Reshaping a minibinder against a Bacteroidota carbonic anhydrase

The starting design is a 78-residue helical minibinder that lies across loops and strands of its target, a carbonic anhydrase from Bacteroidota.

Target sequence: MRRYAFFNFILMNLFIWGVYFCEYHPKSHSHWDYSEKHGPPHWSEIDSNCNGKHQSPINIIDVETVPATFTKGIIETKYEKETTIKSVTNNGHSIQYNFDENLNSIEYASVEYKLKQFHFHSPSEHTLNGVSYPLEIHMVHHSAEKDAYIILSLLAQQGKADTVFSFLQKYLPLPSGETKTVEEKYDFGTTISSAFGVDSLSVYTYKGSLTTPPCSEEVYWIVMKDPIQISEKQLHMIQKLMPHNNHRDIKPLNNRIVYHEIIFDE

Starting design: DEERERRFRAFARAYALYLRRAYGPDYDAERTAERARDDTDPDDPFSPFFRLQEYARSLPPDDPVRRELGEYLERARR

This is the structural model for those sequences.
Amino acid sequence: MRRYAFFNFILMNLFIWGVYFCEYHPKSHSHWDYSEKHGPPHWSEIDSNCNGKHQSPINIIDVETVPATFTKGIIETKYEKETTIKSVTNNGHSIQYNFDENLNSIEYASVEYKLKQFHFHSPSEHTLNGVSYPLEIHMVHHSAEKDAYIILSLLAQQGKADTVFSFLQKYLPLPSGETKTVEEKYDFGTTISSAFGVDSLSVYTYKGSLTTPPCSEEVYWIVMKDPIQISEKQLHMIQKLMPHNNHRDIKPLNNRIVYHEIIFDE
Amino acid sequence: DEERERRFRAFARAYALYLRRAYGPDYDAERTAERARDDTDPDDPFSPFFRLQEYARSLPPDDPVRRELGEYLERARR
């Protein structure tokens, strides 16, 4: 039995060499941004997934969507009224609010996807009927069981101030590359309730990708049909902390089905 | 590959049955079902196939549409 432990160690080293051989070229192309030189048209030089056939974002055309009222409760949201935000990061591409262990999740077909972080893009990455919005919020959920993502996307338009965003501003500005510990409670449920209404959500859903390198095609998108509102002041505060136009161009749908469905908040 | 095509045709019949029930008899259900060709893994919970299996299970046991969907979906799995 102990010689199998040594044998497995040797196999692991051979596997590591195989990984190095496969990754040897990507290290020379690790930098990406939204500039002309290193922006979206060049991301496939960093990761070939960025030229995949099931990429995001897309333009969602409402009349071309398929109704997906197949079963009530296949998608269920569970958002708490009080959630501790662990930290805020300016990663040079966006402002990102991170969570530690929490009870906020999306359950899909009995698999739990836990909320990990949310971040911003301006202008929006998804478009609805060819309309771009001033801001898009990506709420990123991950399942360790499936090693896959559900990203809930909220589109924002200019209107009345959002009280939750006023809280988020007090940790800003934050220089690029920096992380700040927060450890304050945040009423996430109220923000989601104002976007969702009381009992149900009108959403678009489809299979896509991360919208930044590595562009992995293991993302199930839930895009809110109805935008939330934020003030001009809130919008400009977020925008000036991020690269100008930190959004990816629209990708081909490539015969993917976009569903229009109602989901219910528990 | 001939087996994959036969399996897809069975799925496409089931999906068209659902689509016409949802949108009415004049909906071009075959066109929409063809769009799903590359996304028919019955074990992928994000696929049209999986969703259609859940729909069939949600129908009352005595609904003749449940039986017809079940027959097409079973052929599409084999």
């Amino acid at each position: 039995m102990r010689r199998y432990a040594f044998f497995n160690f040797i196999l692991m080293n051979l596997f590591i060499w195989g990984v190095y051989f496969c990754e040897y070229h990507p290290k020379s192309h690790s930098h990406w941004d939204y500039s002309e030189k290193h922006g979206p048209p060049h991301w496939s030089e960093i990761d070939s997934n960025c030229n995949g056939k099931h990429q995001s974002p897309i333009n969602i055309i409402d009349v071309e969507t398929v109704p997906a009222t197949f079963t009530k409760g296949i998608i269920e949201t569970k958002y708490e009224k009080e959630t501790t935000i662990k930290s805020v990061t300016n990663n040079g591409h966006s402002i990102q609010y991170n969570f530690d262990e929490n009870l906020n999740s999306i359950e899909y077909a009995s698999v739990e996807y836990k909320l990990k972080q949310f971040h911003f893009h301006s202008p929006s990455e998804h478009t609805l009927n060819g309309v771009s919005y001033p801001l898009e919020i990506h709420m990123v959920h991950h399942s360790a069981e499936k090693d896959a993502y559900i990203i809930l996307s909220l589109l924002a338009q200019q209107g009345k101030a959002d009280t939750v965003f006023s809280f988020l501003q007090k940790y800003l500005p934050l220089p690029s590359g920096e992380t700040k510990t927060v450890e304050e409670k945040y009423d996430f449920g109220t923000t989601i309730s104002s976007a969702f209404g009381v009992d149900s959500l009108s959403v678009y859903t489809y299979k896509g990708s991360l919208t930044t390198p590595p562009c992995s095609e293991e993302v199930y998108w839930i895009v809110m049909k109805d935008p939330i509102q934020i003030s001009e002041k809130q919008l400009h505060m977020i925008q000036k902390l991020m690269p100008h136009n930190n959004h990816r161009d629209i990708k081909p749908l490539n015969n993917r089905i976009v569903y229009h469905e109602i989901i219910f908040d528990e | 590959d001939e087996e994959r095509e036969r399996r897809f045709r069975a799925f496409a019949r089931a999906y068209a049955l659902y689509l016409r029930r949802a949108y009415g008899p004049d909906y071009d259900a075959e066109r929409t079902a063809e769009r799903a060709r590359d996304d028919t893994d019955p074990d992928d919970p994000f696929s049209p196939f999986f969703r259609l299996q859940e729909y069939a299970r949600s129908l009352p046991p005595d609904d003749p549409v449940r039986r017809e969907l079940g027959e097409y979906l079973e052929r599409a799995r084999r």

All structures and binding effects here are computed estimates, untested by experiment.

In the binder's first helix, Y18 and Y23 meet the target loop from T65 to F70, while Y15 reaches target I257 and Y259. A binder loop pairs D39 and D44 with target K207 and sets F46 among target Y108, Y113, I150, K207 and Y220. From the third helix, binder R51 hydrogen-bonds to target Y108 and Y220 and forms a salt bridge with target E261. Every change below is to the binder.

Q: How does F to L at position 46 affect binding?

A: Unfavourably: predicted binding suffers. Leucine still meets target Y108, K207 and Y220 but loses Y113 and I150, suggesting that it fills this largely aromatic site less well than a ring. Binder Y15 also loses its hydrogen bond to target Y259. The start remains the running best.

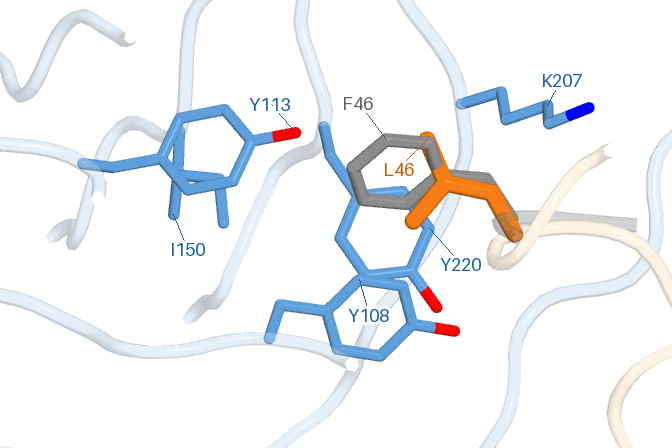
F to L at position 46, with the old side chain gray, the new one orange, and target Y108, Y113, I150, K207 and Y220 blue. The close-ups each come from a single predicted structure, whose polar contacts are dashed; some don't hold up in repeat predictions, and the text doesn't count them.

Q: Is combining D to N at position 39, F to A at position 46 and R to P at position 51 a gain or a loss?

A: Seemingly a large loss in predicted binding, and the changes are dropped. No reliable bound arrangement emerges. The design removes the charges facing target K207 and E261, strips away the loop's ring and puts proline in a helix, any of which could contribute.

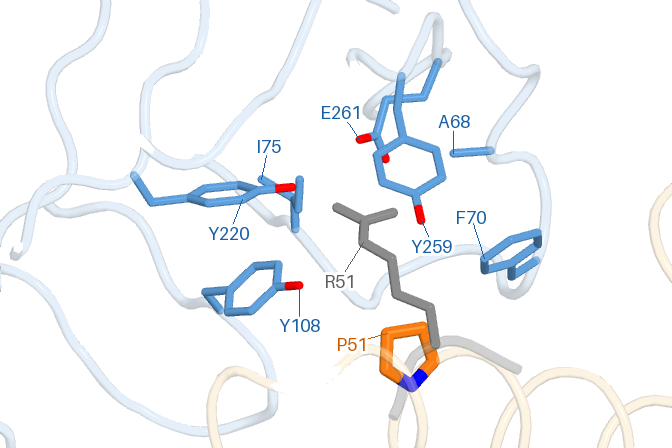
R to P at position 51, overlaid on the earlier pose, near target Y108, Y220, Y259 and E261.

Q: Are Y to F at position 15, L to Y at position 19 and L to I at position 52 neutral together?

A: Yes, about neutral in the prediction, so the running best stands. Without its hydroxyl, binder position 15 only grazes target Y259, while binder Y19 settles against target V66. Position 52 makes no lasting contact either way. Elsewhere, binder F46 gains target A148 and V219 as binder P45 lets go of target Y108, so gains and losses may cancel.

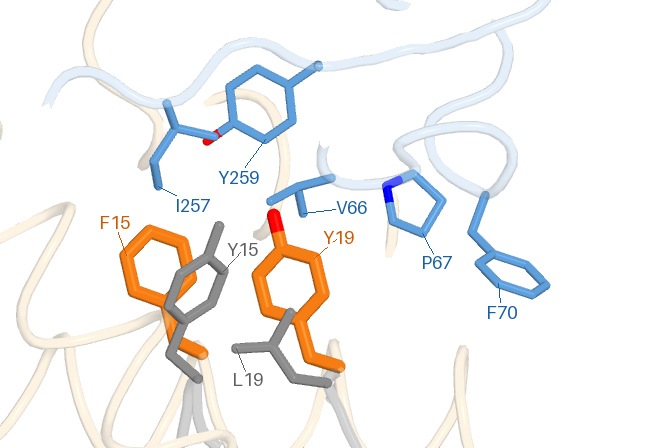
Y to F at position 15 and L to Y at position 19, near target V66, I257 and Y259.

Q: With F to Y at position 50, would the binder hold on more firmly?

A: No, it is predicted to hold about as firmly as before, and F50 stays. Either ring rests on target A109 from the third helix, and the added hydroxyl finds no evident partner.

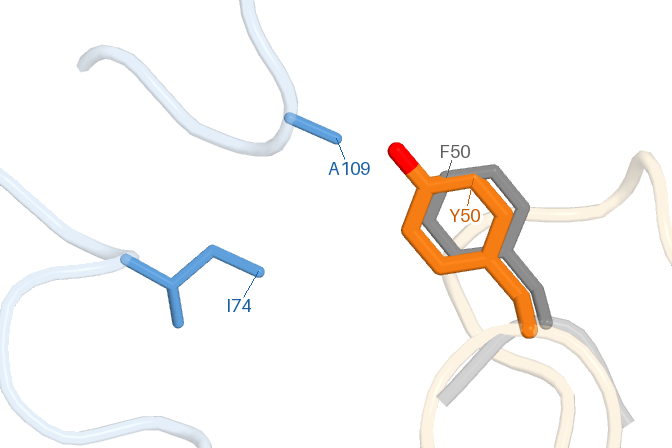
F to Y at position 50, beside target I74 and A109.

Q: Does D to R at position 39 do anything to binding?

A: Yes, it greatly weakens predicted binding, so D39 stays. The aspartate forms a salt bridge with target K207, whereas the arginine design cannot be placed with confidence. Repulsion between positive side chains is a plausible cause.

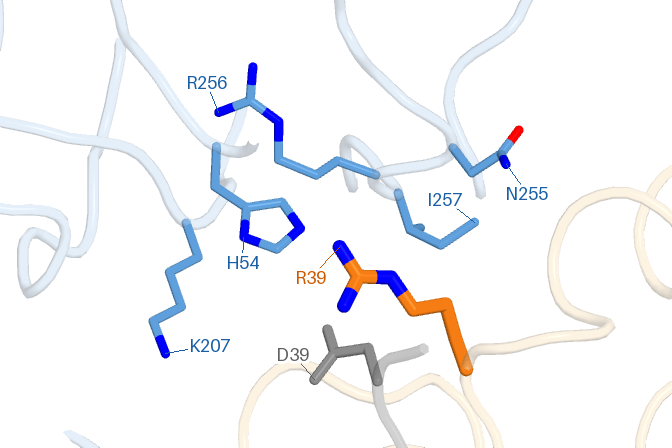
D to R at position 39, near target K207, N255 and R256.

Q: With E to Q at position 54, would the binder lose grip?

A: No, its modelled grip tightens, and this becomes the running best. Both side chains lie against target I74 from the third helix. Shedding a charge beside a hydrophobic residue may help, but the contacts themselves do not explain the gain.

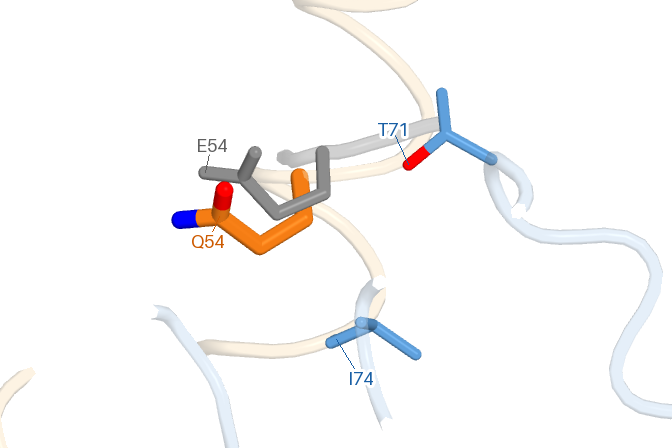
E to Q at position 54, beside target T71 and I74.

Q: What is the joint effect of Y to N at position 18, A to R at position 22 and R to K at position 57?

A: Very favourable: predicted binding improves greatly, and all three join the running best. The binder shifts on the target. Where Y18 bonded to the backbone of target P67 and T69, N18 bonds to that of F70 and lies against T69 and F70. Binder R22 reaches target F70, whereas alanine only brushed P67. Position 57 remains without stable contact.

In the shift, binder Y15 and T32 engage target P67, while binder Y23 leaves that loop. A better fit along the loop may explain the gain, but no single change can take the credit.

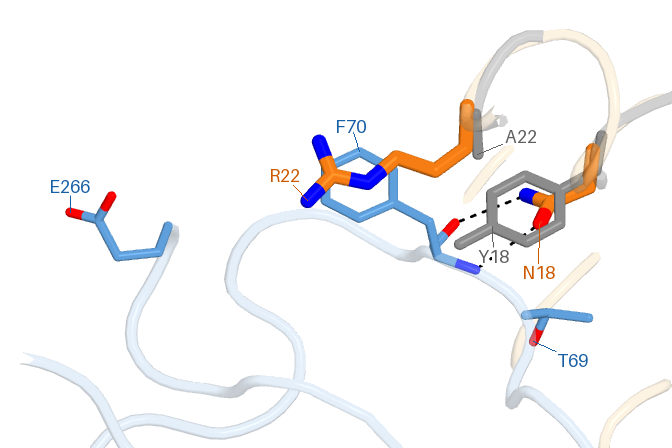
Y to N at position 18 and A to R at position 22, with the old binder overlaid on the new pose, near target T69 and F70.

Q: Is V in place of the ring, F to V at position 46, a gain or a loss?

A: Seemingly a large loss in predicted binding, so F46 stays. In the running best it rests on target Y108, K207 and Y220, but the valine design has no dependable placement. Together with the leucine result, this suggests that smaller aliphatic side chains cannot supply the ring's reach and flat surface.

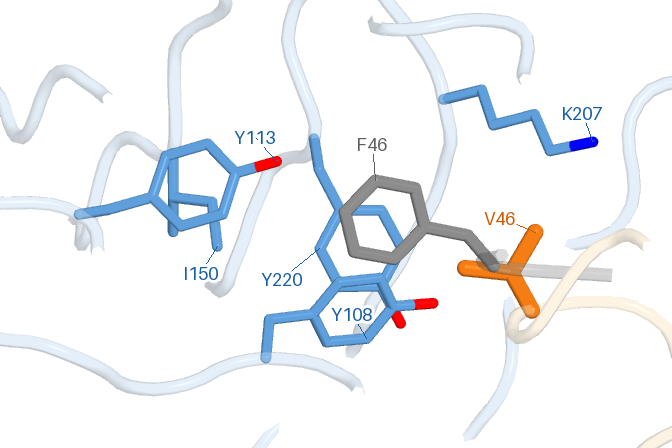
F to V at position 46, among target Y108, K207 and Y220.

Q: Is R to F at position 22 neutral for binding?

A: No, it is predicted to be highly detrimental, and R22 stays. Arginine lies against target F70, while phenylalanine only skims T69. The binder shifts, and its Y15 and N18 lose their packing on target T69. A long, flexible side chain seems to suit this spot better than a rigid ring.

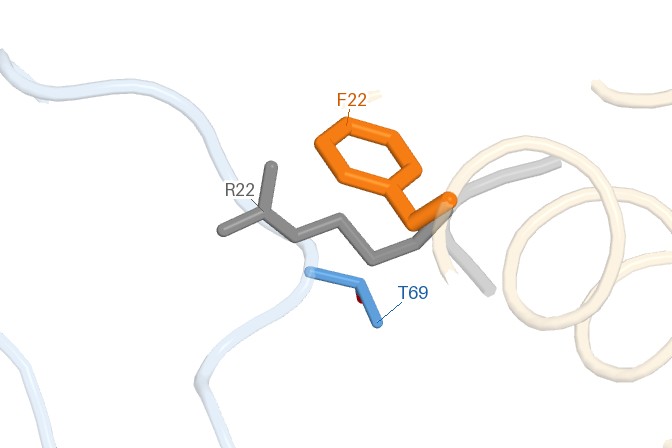
R to F at position 22, with the old binder overlaid on the new pose, beside target T69.

Q: With N to R at position 18, R to V at position 51 and L to K at position 52, would the binder hold on more firmly?

A: No, far less firmly by prediction, and none is kept. No trustworthy complex emerges. Valine cannot reproduce R51's salt bridge to target E261, lysine puts charge where leucine met target T69, and arginine adds bulk near target F70. Their shares of the loss cannot be separated.

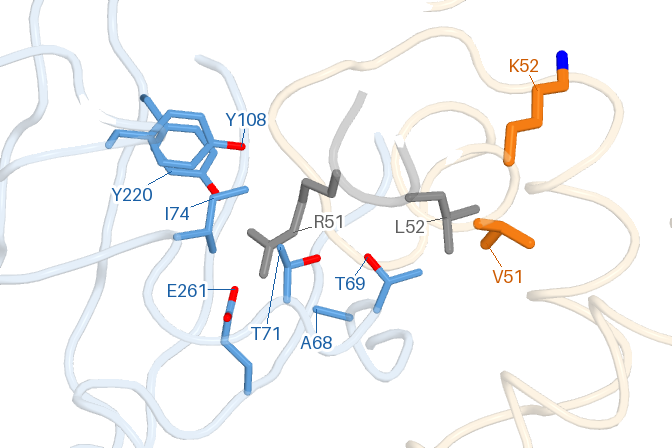
R to V at position 51 and L to K at position 52, overlaid on the earlier pose, near target T69, Y220 and E261.

Q: Does A to V at position 36 do anything to binding?

A: Yes, it strengthens predicted binding and joins the running best. This second-helix position touches target Y259 before and after, and valine probably covers the ring more fully. Elsewhere, binder Y23 regains target P67 and binder R51 settles against target T69, though binder N18 and D39 lose some packing.

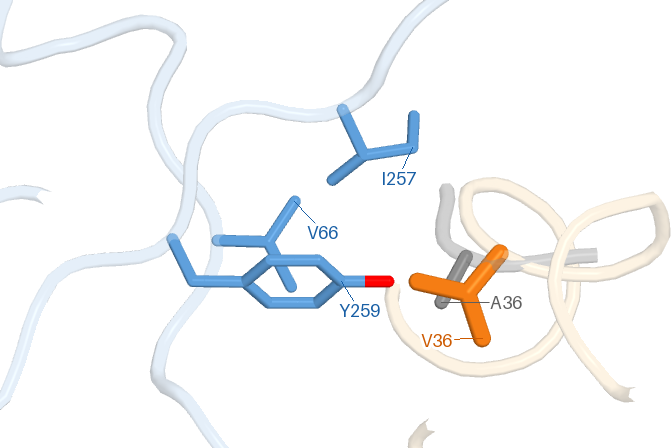
A to V at position 36, near target V66, I257 and Y259.

Q: With N to R at position 18, D to G at position 44 and R to K at position 51, would the binder lose grip?

A: Yes, its modelled grip loosens, so the running best stands. Binder R18 keeps the bond to target F70's backbone, but G44 gives up the salt bridge to target K207. Binder K51 still pairs with target E261 yet lacks arginine's hydrogen bonds. Either loss could matter.

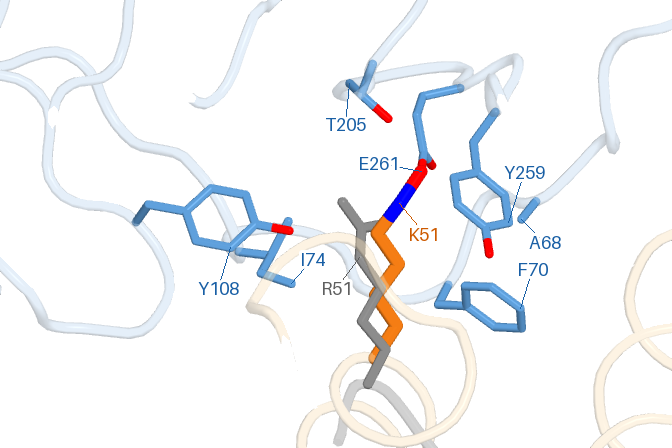
R to K at position 51, near target F70, Y108 and E261.

Q: How does R to K at position 51 alone affect binding?

A: Unfavourably: predicted binding suffers, and R51 stays. Lysine retains the links to target Y220 and E261 but loses those to T69, T71, I74 and Y108. Positive charge alone appears insufficient, probably because arginine's broad, branched tip can engage more partners.

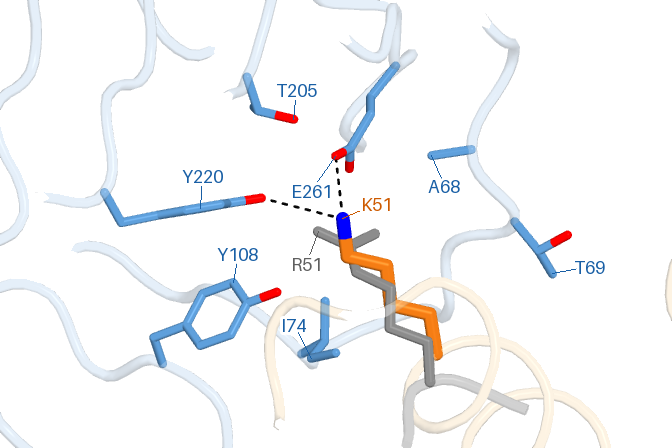
R to K at position 51, near target T69, Y108, Y220 and E261.

Q: Is P to L at position 48 a gain or a loss?

A: Seemingly a loss in predicted binding, so P48 stays. Proline touches target Y259 from the third helix, and leucine adds target A68 and F70. However, binder N18 loses its hydrogen bond to target F70 and binder R22 its packing there, so the extra bulk may displace more useful contacts.

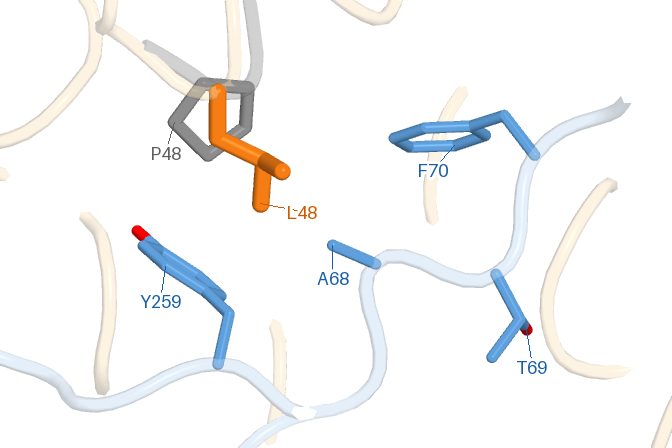
P to L at position 48, near target A68, F70 and Y259.

Q: Is L to H at position 52 neutral for binding?

A: No, it is predicted to be highly detrimental, and L52 stays. Leucine rests on target T69, whereas histidine meets F70. Binder R51 loses its hold on target T69, and binder N18 its bond to target F70. The polar ring may unsettle the fit along this loop.

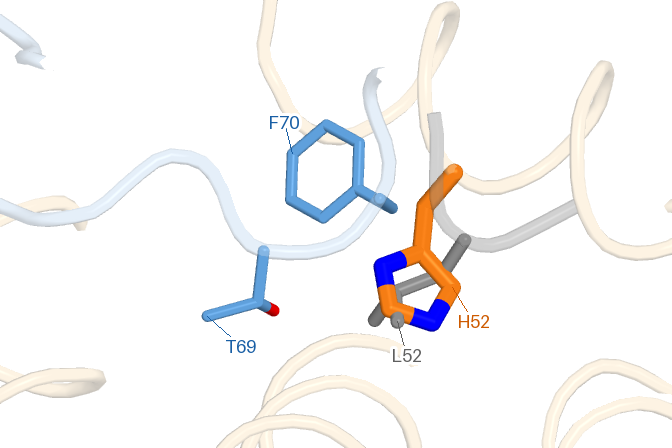
L to H at position 52, beside target T69 and F70.

The best design overall carries N18, R22, V36, Q54 and K57. It is predicted to bind far better than the start, with a confidently modelled interface.

Final design: DEERERRFRAFARAYALNLRRRYGPDYDAERTAERVRDDTDPDDPFSPFFRLQQYAKSLPPDDPVRRELGEYLERARR

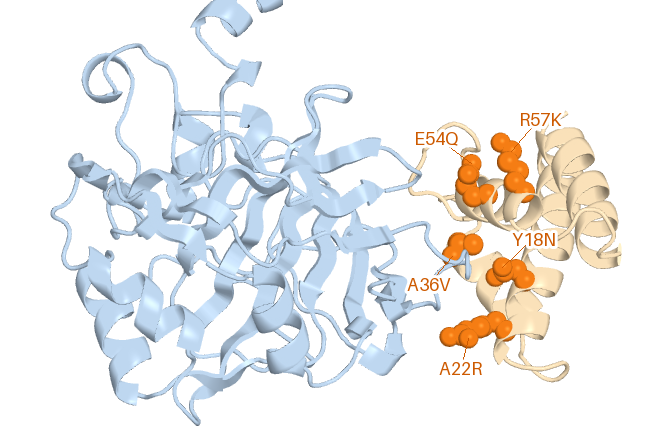
The whole final complex, with the target pale blue, the binder pale orange and side chains that differ from the start as orange spheres.

The predictions favour an aromatic ring at binder position 46, against target Y108, K207 and Y220, and arginine at 51, linking target E261, Y108 and Y220 to the loop around T69. Along that loop they favour a compact hydrogen-bonding residue at binder position 18, though it is never tested alone, with arginine at 22 and leucine at 52. Valine at 36 suits target Y259, and neutral glutamine at 54 suits target I74. The binder loop's aspartates appear worth keeping, with D44 paired to target K207 and D39 ending up bonded to target Y259.

The predictions disfavour smaller aliphatic residues at binder position 46, arginine at 39, lysine at 51, and the rings tried at 22 and 52. They also disfavour extra bulk at 48, where new contacts come at the expense of the existing hold on target T69 and F70.